# Fitting a nanobody to a Streptomyces peptidoglycan-binding protein

How can one binder cover nonpolar side chains while satisfying the polar groups right beside them? This site on a Streptomyces peptidoglycan-binding protein mixes leucine and tryptophan with serine, threonine and histidine along a helix, next to loops bearing charges and exposed backbone.

The target sequence is: MASDVCNFTNQRPRLERGSSGAAVQQAQCYLNSSLTGDGLDVDGEFGPVTEKALRRFQGCADITVDGICGAQTWSHLTLWANGPDFAC

The starting nanobody is: QVQLQESGGGLVQAGGSLRLSCAASGRTDGINAMGWFRQAPGKEREFVAAILWDSGSTNYADSVKGRFTISRDNAKNTVYLQMNSLKPEDTAVYYCAAVVEVGPNIEEFYWGQGTQVTVSS

In silico complex, binder last:
């Protein structure tokens, strides 16, 4: 069946403000697929805009809103990004 | 590697109920979450429901809230979808999905083969 919508990396490290690299690109790609609106530049830099988008996702998914992409957030991102249009 | 096998689909009248099952086999000790998606003919695949494996926290698409219930049996590595008050709009192939930690901070995403649910008016 269909593969993952985002294919930068299968790594799932803890990400937070200041993180960089392919895992940040993966999270940005997932956020773009999960949230409505303009979307993030998939630049691999976890800056204020990425943090704000992550907090928005966490609130919508009804999980801890801390702006940190840990294991709980990663699992939700992976599932939500691979579905069509979410109203977040 | 994880294999997902859905069962429980079929033909049902509007207003009726079905219960879907999805059994995970293989290297299942890292399951973090499981869920259900569906795809109707000519439509994009859509999220239906998900459950976090350890906490049991659930999330549902608005279109199914109050009618569908996701649950799991950790001992059997099985997720269920109880579908009540079915409508013709629920007609679709239903796919099971799993998010599995396969190494330290490494995650894989798996899909099942799908099971057909047809709701007649």
């Amino acid at each position: 069946m269909a593969s993952d919508v985002c294919n930068f990396t299968n790594q799932r490290p803890r990400l937070e403000r200041g993180s960089s690299g392919a895992a940040v690109q993966q999270a940005q790609c997932y956020l773009n697929s999960s949230l409505t609106g303009d979307g993030l530049d998939v630049d691999g830099e976890f800056g204020p805009v990425t943090e704000k988008a992550l907090r928005r996702f966490q609130g919508c998914a009804d999980i801890t809103v801390d702006g940190i992409c840990g294991a709980q957030t990663w699992s939700h991102l992976t599932l939500w990004a691979n579905g069509p249009d979410f109203a977040c | 590697q994880v294999q997902l096998q859905e069962s429980g689909g079929g033909l049902v009248q509007a207003g009726g109920s079905l219960r879907l099952s999805c059994a995970a086999s293989g290297r299942t000790d890292g399951i973090n979450a499981m869920g259900w998606f569906r795809q109707a003919p000519g439509k994009e695949r859509e999220f239906v429901a998900a459950i976090l494996w350890d906490s049991g926290s659930t999330n549902y698409a608005d279109s199914v809230k109050g009618r569908f219930t996701i649950s799991r049996d950790n001992a059997k590595n099985t997720v269920y979808l109880q579908m009540n008050s079915l409508k013709p709009e629920d007609t679709a192939v239903y796919y099971c999905a799993a998010v599995v930690e396969v190494g330290p901070n490494i995650e894989e995403f798996y899909w099942g083969q799908g099971t057909q649910v047809t709701v007649s008016s």

Numbering runs sequentially along each chain, not by an antibody scheme. All structures and binding effects here are computed, not measured. Each variant is made from, and compared with, the best design so far, called the incumbent.

## F109->I

In the binder's CDR3, F109 rests against target T78, L79 and N82. What happens when isoleucine replaces the ring?

The change is predicted to boost binding greatly, and it is kept. I109 touches target D4 and T78. Binder R45 gains hydrogen bonds to target N82 and the S3 backbone, while binder W111 loses one to the target A2 backbone. A smaller side chain may let the neighboring framework settle better.

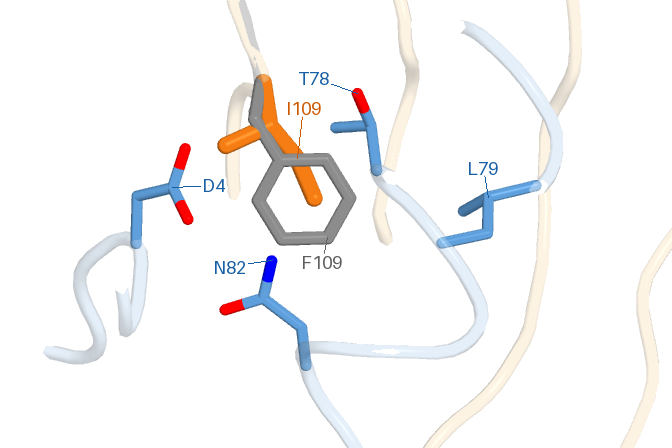
F109->I near target D4, T78, L79 and N82, with the old side chain gray, the new one orange and target residues blue. Each close-up shows one of several predicted models, with close polar atoms joined by dashes; only those that persist from model to model count as bonds in the text.

## I106->V/E107->Y

In CDR3, I106 touches target N10, while E107 forms a salt bridge with target R12 and hydrogen bonds with S75 and T78. Can valine and tyrosine do better?

The calculation strongly disfavors the pair. V106 still meets N10, and Y107 lies against target R12 and W74, but the glutamate's side-chain bonds are gone. That loss is a plausible cause, though neither change is isolated.

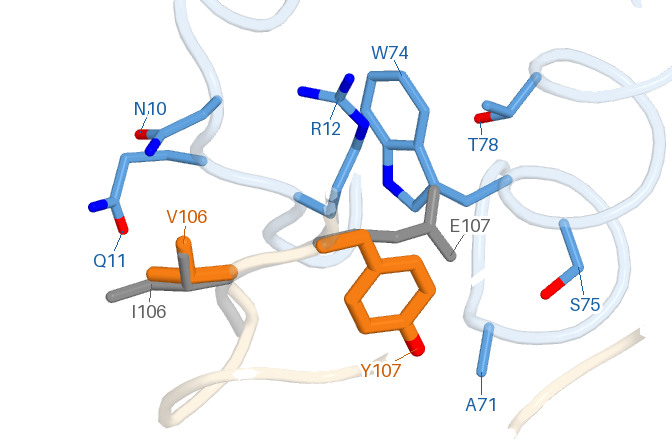
I106->V/E107->Y with target N10, R12, W74, S75 and T78.

## L52->Q/I106->V

CDR2's L52 leans on target H76, and binder I106 on target N10. How does a polar amide at 52 fare alongside a shorter branch at 106?

This variant is predicted to strengthen binding and becomes the incumbent. Q52 hydrogen-bonds to target S75 and H76, while V106 keeps the N10 contact. The new bonds may help, but the credit belongs to the pair.

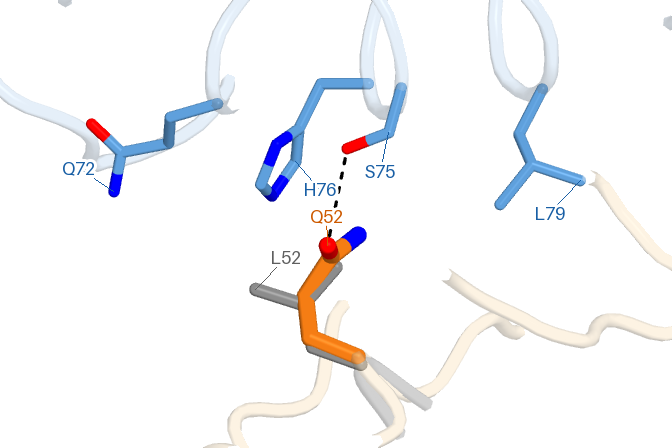
L52->Q beside target Q72, S75, H76 and L79.

## A33->F

A33 in CDR1 only grazes target L79. Is there room for phenylalanine?

The ring is predicted to stabilize the complex substantially and is carried forward. F33 covers target S75, H76 and L79, and binder A50 now reaches L79 too. Binder Q52 loses its contacts with the helix, so filling this space appears to outweigh those hydrogen bonds.

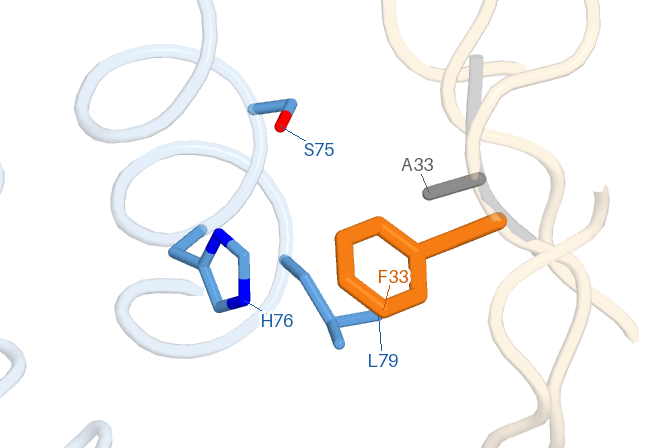
A33->F facing target S75, H76 and L79.

## F33->V

Binder F33 now spans target S75, H76 and L79. Would a compact valine serve?

Valine is far inferior by the score. It reaches S75 and L79 but misses H76, and binder A50 parts from L79. It probably covers too little of the helix.

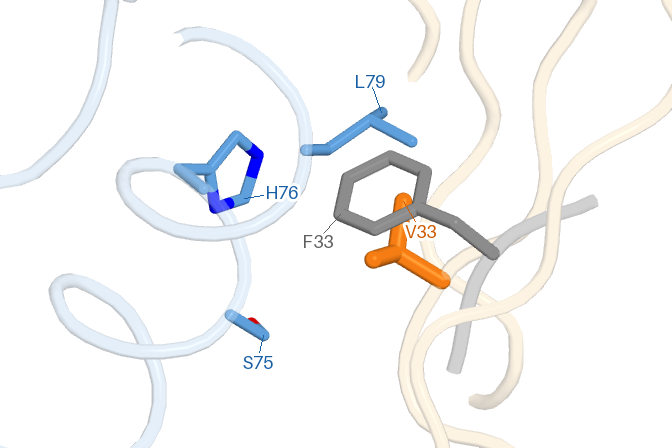
F33->V with target S75, H76 and L79.

## F33->D

Two of binder F33's target partners, S75 and H76, are polar. What if aspartate faces them?

Binding is predicted to weaken sharply. D33 does hydrogen-bond to S75 and the H76 backbone, but it gives up target L79. Those bonds likely cannot repay the lost packing and the cost of stripping water from a charge.

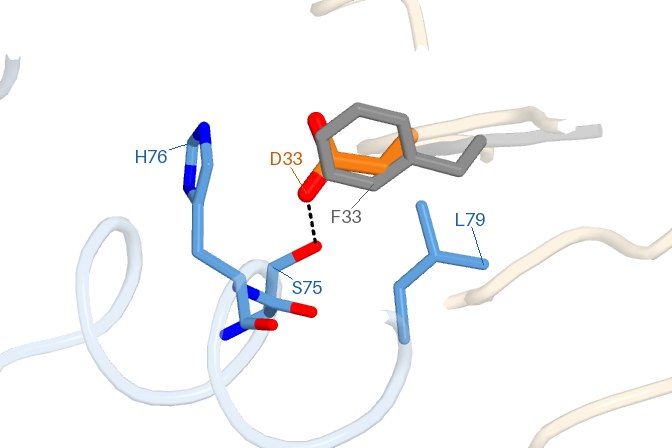
F33->D against target S75, H76 and L79.

## V106->K

Binder V106 sits against N10 in a target loop. Does a long, positive lysine suit that spot?

It is predicted to diminish binding considerably. K106 only brushes target N7 and N10, and binder N105 and N59 lose packing against target R12 and W80, respectively. A short, branched side chain may seat CDR3 better.

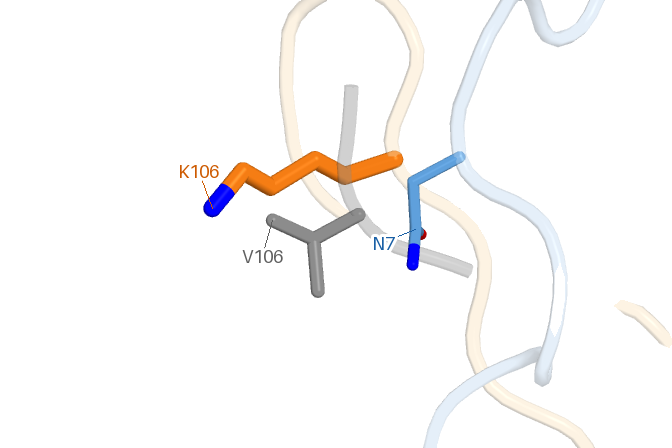
V106->K near target N7, with the old binder laid onto the new pose.

## N105->D/E107->D

Binder N105 and E107 pair backbone to backbone with target R12 and N10, respectively, and E107 supplies the salt bridge to R12. What do two aspartates do here?

The variant is heavily disfavored by the calculation. No reliable pose emerges, so contacts cannot explain the result. Aspartate at 107 keeps the charge but may lack the reach, and the change at 105 could also contribute.

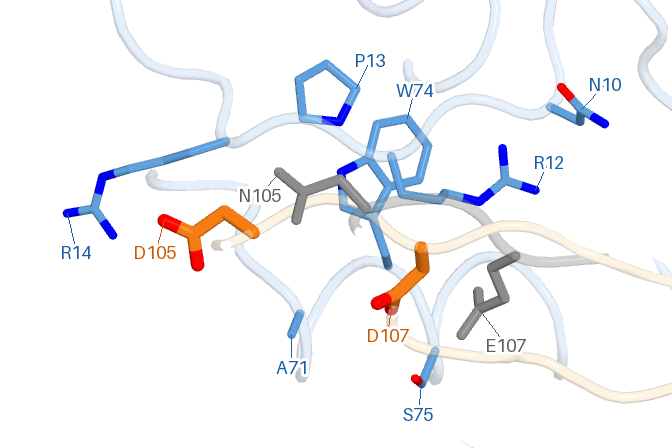
N105->D/E107->D with target N10, R12, P13, W74 and S75.

## F33->L

Can leucine, also sizable and nonpolar, take over binder F33's contacts with target S75, H76 and L79?

The change is predicted to destabilize the complex markedly. L33 touches all three, although binder A50 loses L79. Reaching the same neighbors apparently does not reproduce the fit of a flat ring.

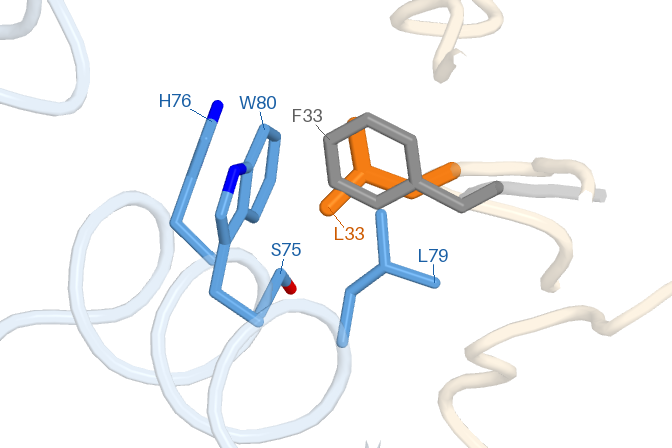
F33->L beside target S75, H76, L79 and W80.

## N32->G

N32 in CDR1 touches target S75. What follows from removing its side chain?

Predicted binding is about the same, and the incumbent keeps N32. G32 makes no lasting target contact, which suggests that this touch contributes little.

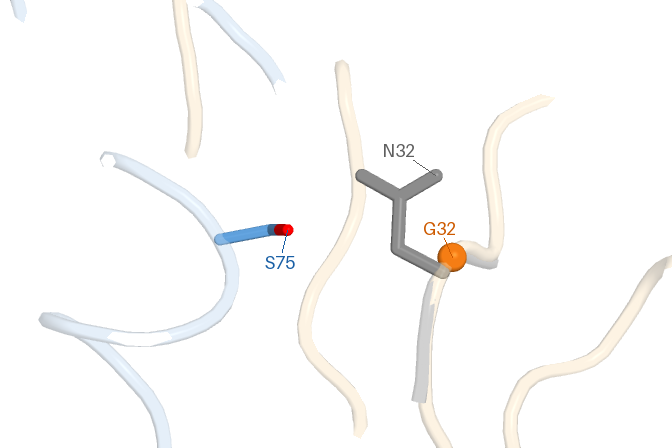
N32->G next to target S75.

## N59->T

CDR2's N59 lies against target W80. Does threonine make a better neighbor for the tryptophan?

The two are roughly level by the score, so N59 stays. T59 also meets W80, and either small polar residue seems adequate.

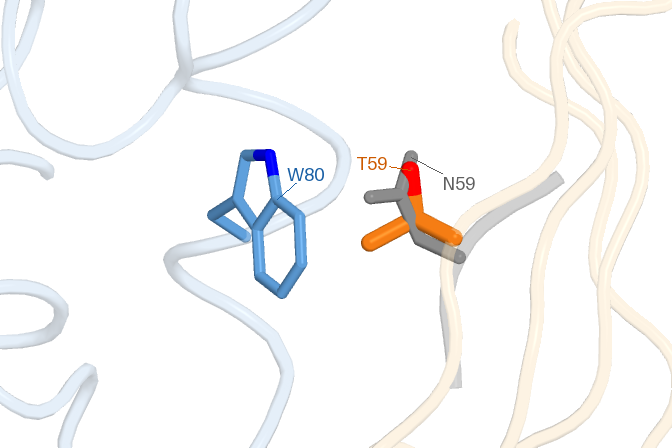
N59->T next to target W80.

## F33->I

What about isoleucine, branched nearer the backbone than leucine, where binder F33 meets target S75, H76 and L79?

It is predicted to weaken binding greatly. I33 retains those partners, but binder A50 leaves L79 and binder R45 loses hydrogen bonds to target S3 and N82. Its shape probably matches the helix less well than the ring does.

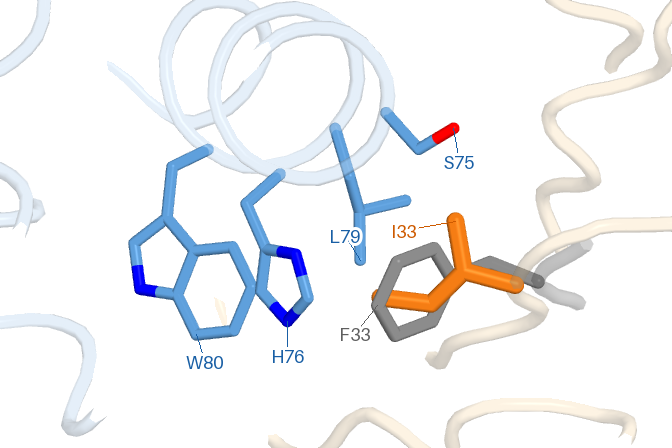
F33->I with target S75, H76, L79 and W80.

## I109->R

In the incumbent, I109 contacts target D4, T78 and N82. Could arginine take advantage of the negative charge on D4?

The score ranks this variant far inferior. Its pose is too uncertain to show any salt bridge. A long, charged side chain may simply not fit.

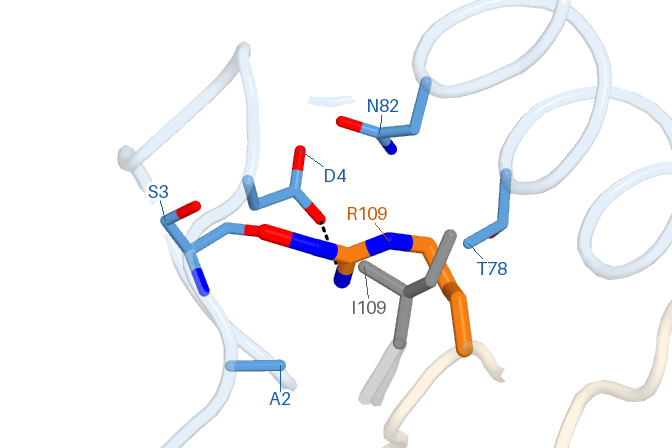
I109->R among target A2, S3, D4, T78 and N82.

## E107->H

Binder E107 pairs its charge with target R12 and hydrogen-bonds to target T78. How does histidine compare?

Histidine is predicted to diminish binding. It keeps the backbone bond to target N10 and touches R12, W74 and S75, but lacks the salt bridge and the T78 bond. This single change suggests that those interactions matter.

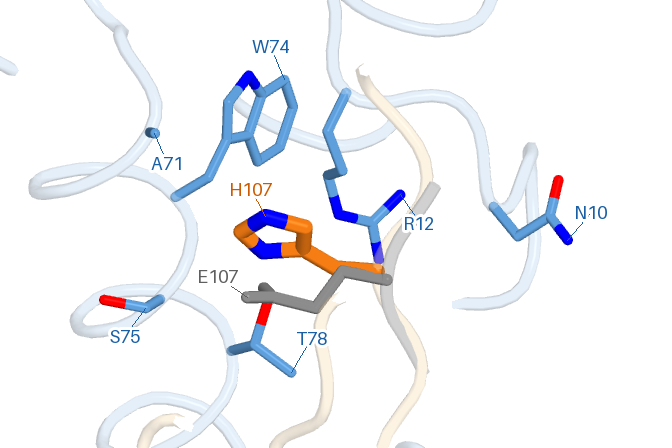
E107->H with target N10, R12, W74, S75 and T78.

## F33->H

Histidine offers a flat ring too. Can it stand in for binder F33 over target S75, H76 and L79?

The calculation disfavors it by a wide margin. H33 touches all three and adds a hydrogen bond to S75, so its contacts alone do not explain the drop. The site seems to prefer a larger, less polar ring.

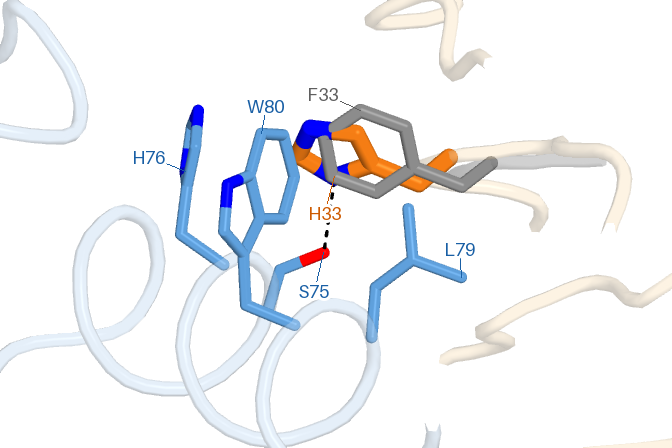
F33->H facing target S75, H76, L79 and W80.

## N105->D/E108->Q

Binder N105 lies along target R12, and binder E108 hydrogen-bonds to target N10. What if the negative charge moves from 108 to 105?

Predicted binding hardly changes, and the incumbent stands. D105 preserves the packing and backbone bond with R12 without forming a salt bridge, while Q108 scarcely reaches N10. Both changes may be mild, or they may offset each other.

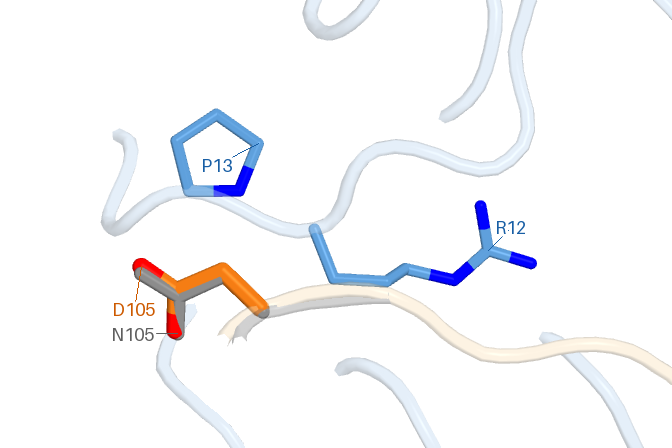
N105->D beside target R12 and P13.

## N105->D

Binder N105 holds target R12 through packing and a backbone bond. How does aspartate behave there when binder E108 remains?

Alone, it is predicted to destabilize the complex severely. The pose shifts, D105 leaves R12 and merely skims target N10, and binder N59 loses target W80. Since adding E108->Q makes the same change tolerable, excess negative charge on CDR3 is a likely cause.

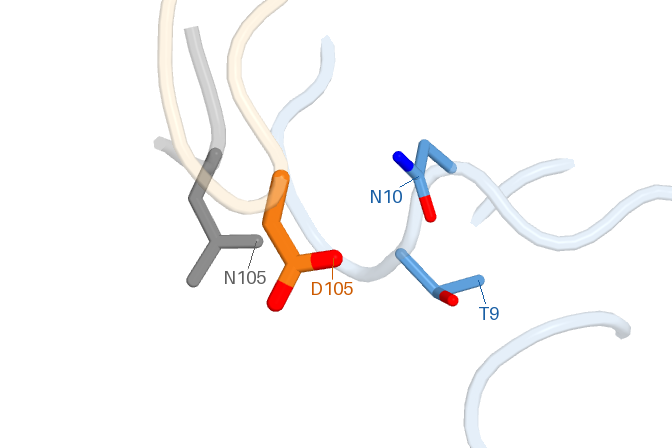
N105->D near target T9 and N10, with the old binder laid onto the new pose.

## I109->Y

Binder I109 sits among polar target residues D4, T78 and N82. Would tyrosine's hydroxyl suit them?

A large weakening of binding is predicted, with no dependable pose to inspect. Together with phenylalanine and arginine, tyrosine suggests that this position has little room for bulk.

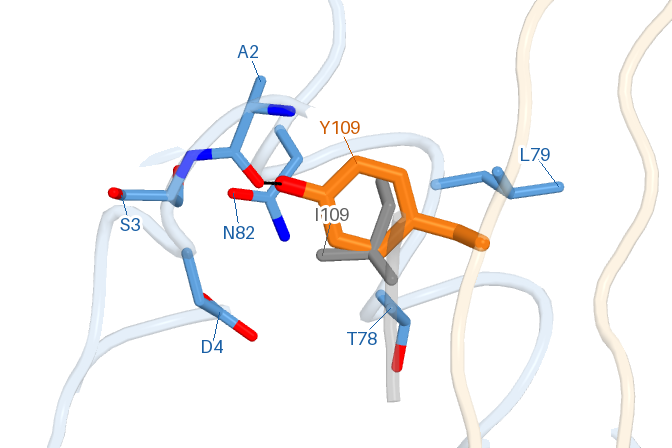
I109->Y among target D4, T78, L79 and N82.

## F33->I/V106->T

Binder F33 covers target S75, H76 and L79, and binder V106 touches target N10. What happens when isoleucine at 33 comes with threonine at 106?

The pair is far inferior by the score. I33 meets the same helix residues, and T106 touches target N10 and Q11. Losing the ring could account for the drop, as it does on its own, leaving threonine's effect unknown.

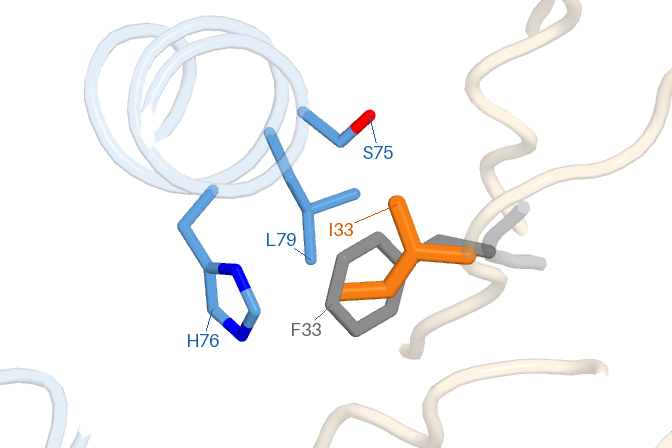
F33->I against target S75, H76 and L79.

## What this target wants

The best design overall carries A33->F/L52->Q/I106->V/F109->I and is predicted to bind far more strongly than the starting nanobody.

Its sequence is: QVQLQESGGGLVQAGGSLRLSCAASGRTDGINFMGWFRQAPGKEREFVAAIQWDSGSTNYADSVKGRFTISRDNAKNTVYLQMNSLKPEDTAVYYCAAVVEVGPNVEEIYWGQGTQVTVSS

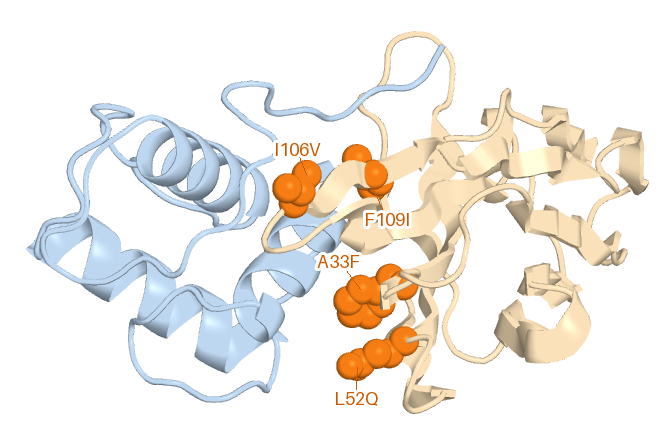
The final complex, with the target pale blue, the binder pale orange and side chains that differ from the start as orange spheres.

Along the target helix, the predictions favor a broad, nonpolar ring at binder position 33, over S75, H76 and L79. At binder position 109, beside target D4, T78 and N82, they favor a compact isoleucine. Binder F37, F47, A50 and V99 add modelled packing on the helix, while R45 and W111 engage target N82 and the N-terminal loop, though no variant tests these positions.

At the target's N10 to R12 loop, the predictions favor backbone pairing through binder positions 105 and 107, glutamate at 107 to reach target R12 and T78, and a short, branched residue at 106. Binder positions 32 and 59 tolerate the replacements tried, and Q52 has no steady contact in the final model.

The calculations argue against aliphatic or polar replacements at binder position 33, bulky residues at 109, lysine at 106, rings at 107, and aspartate at 105 while E108 keeps its charge.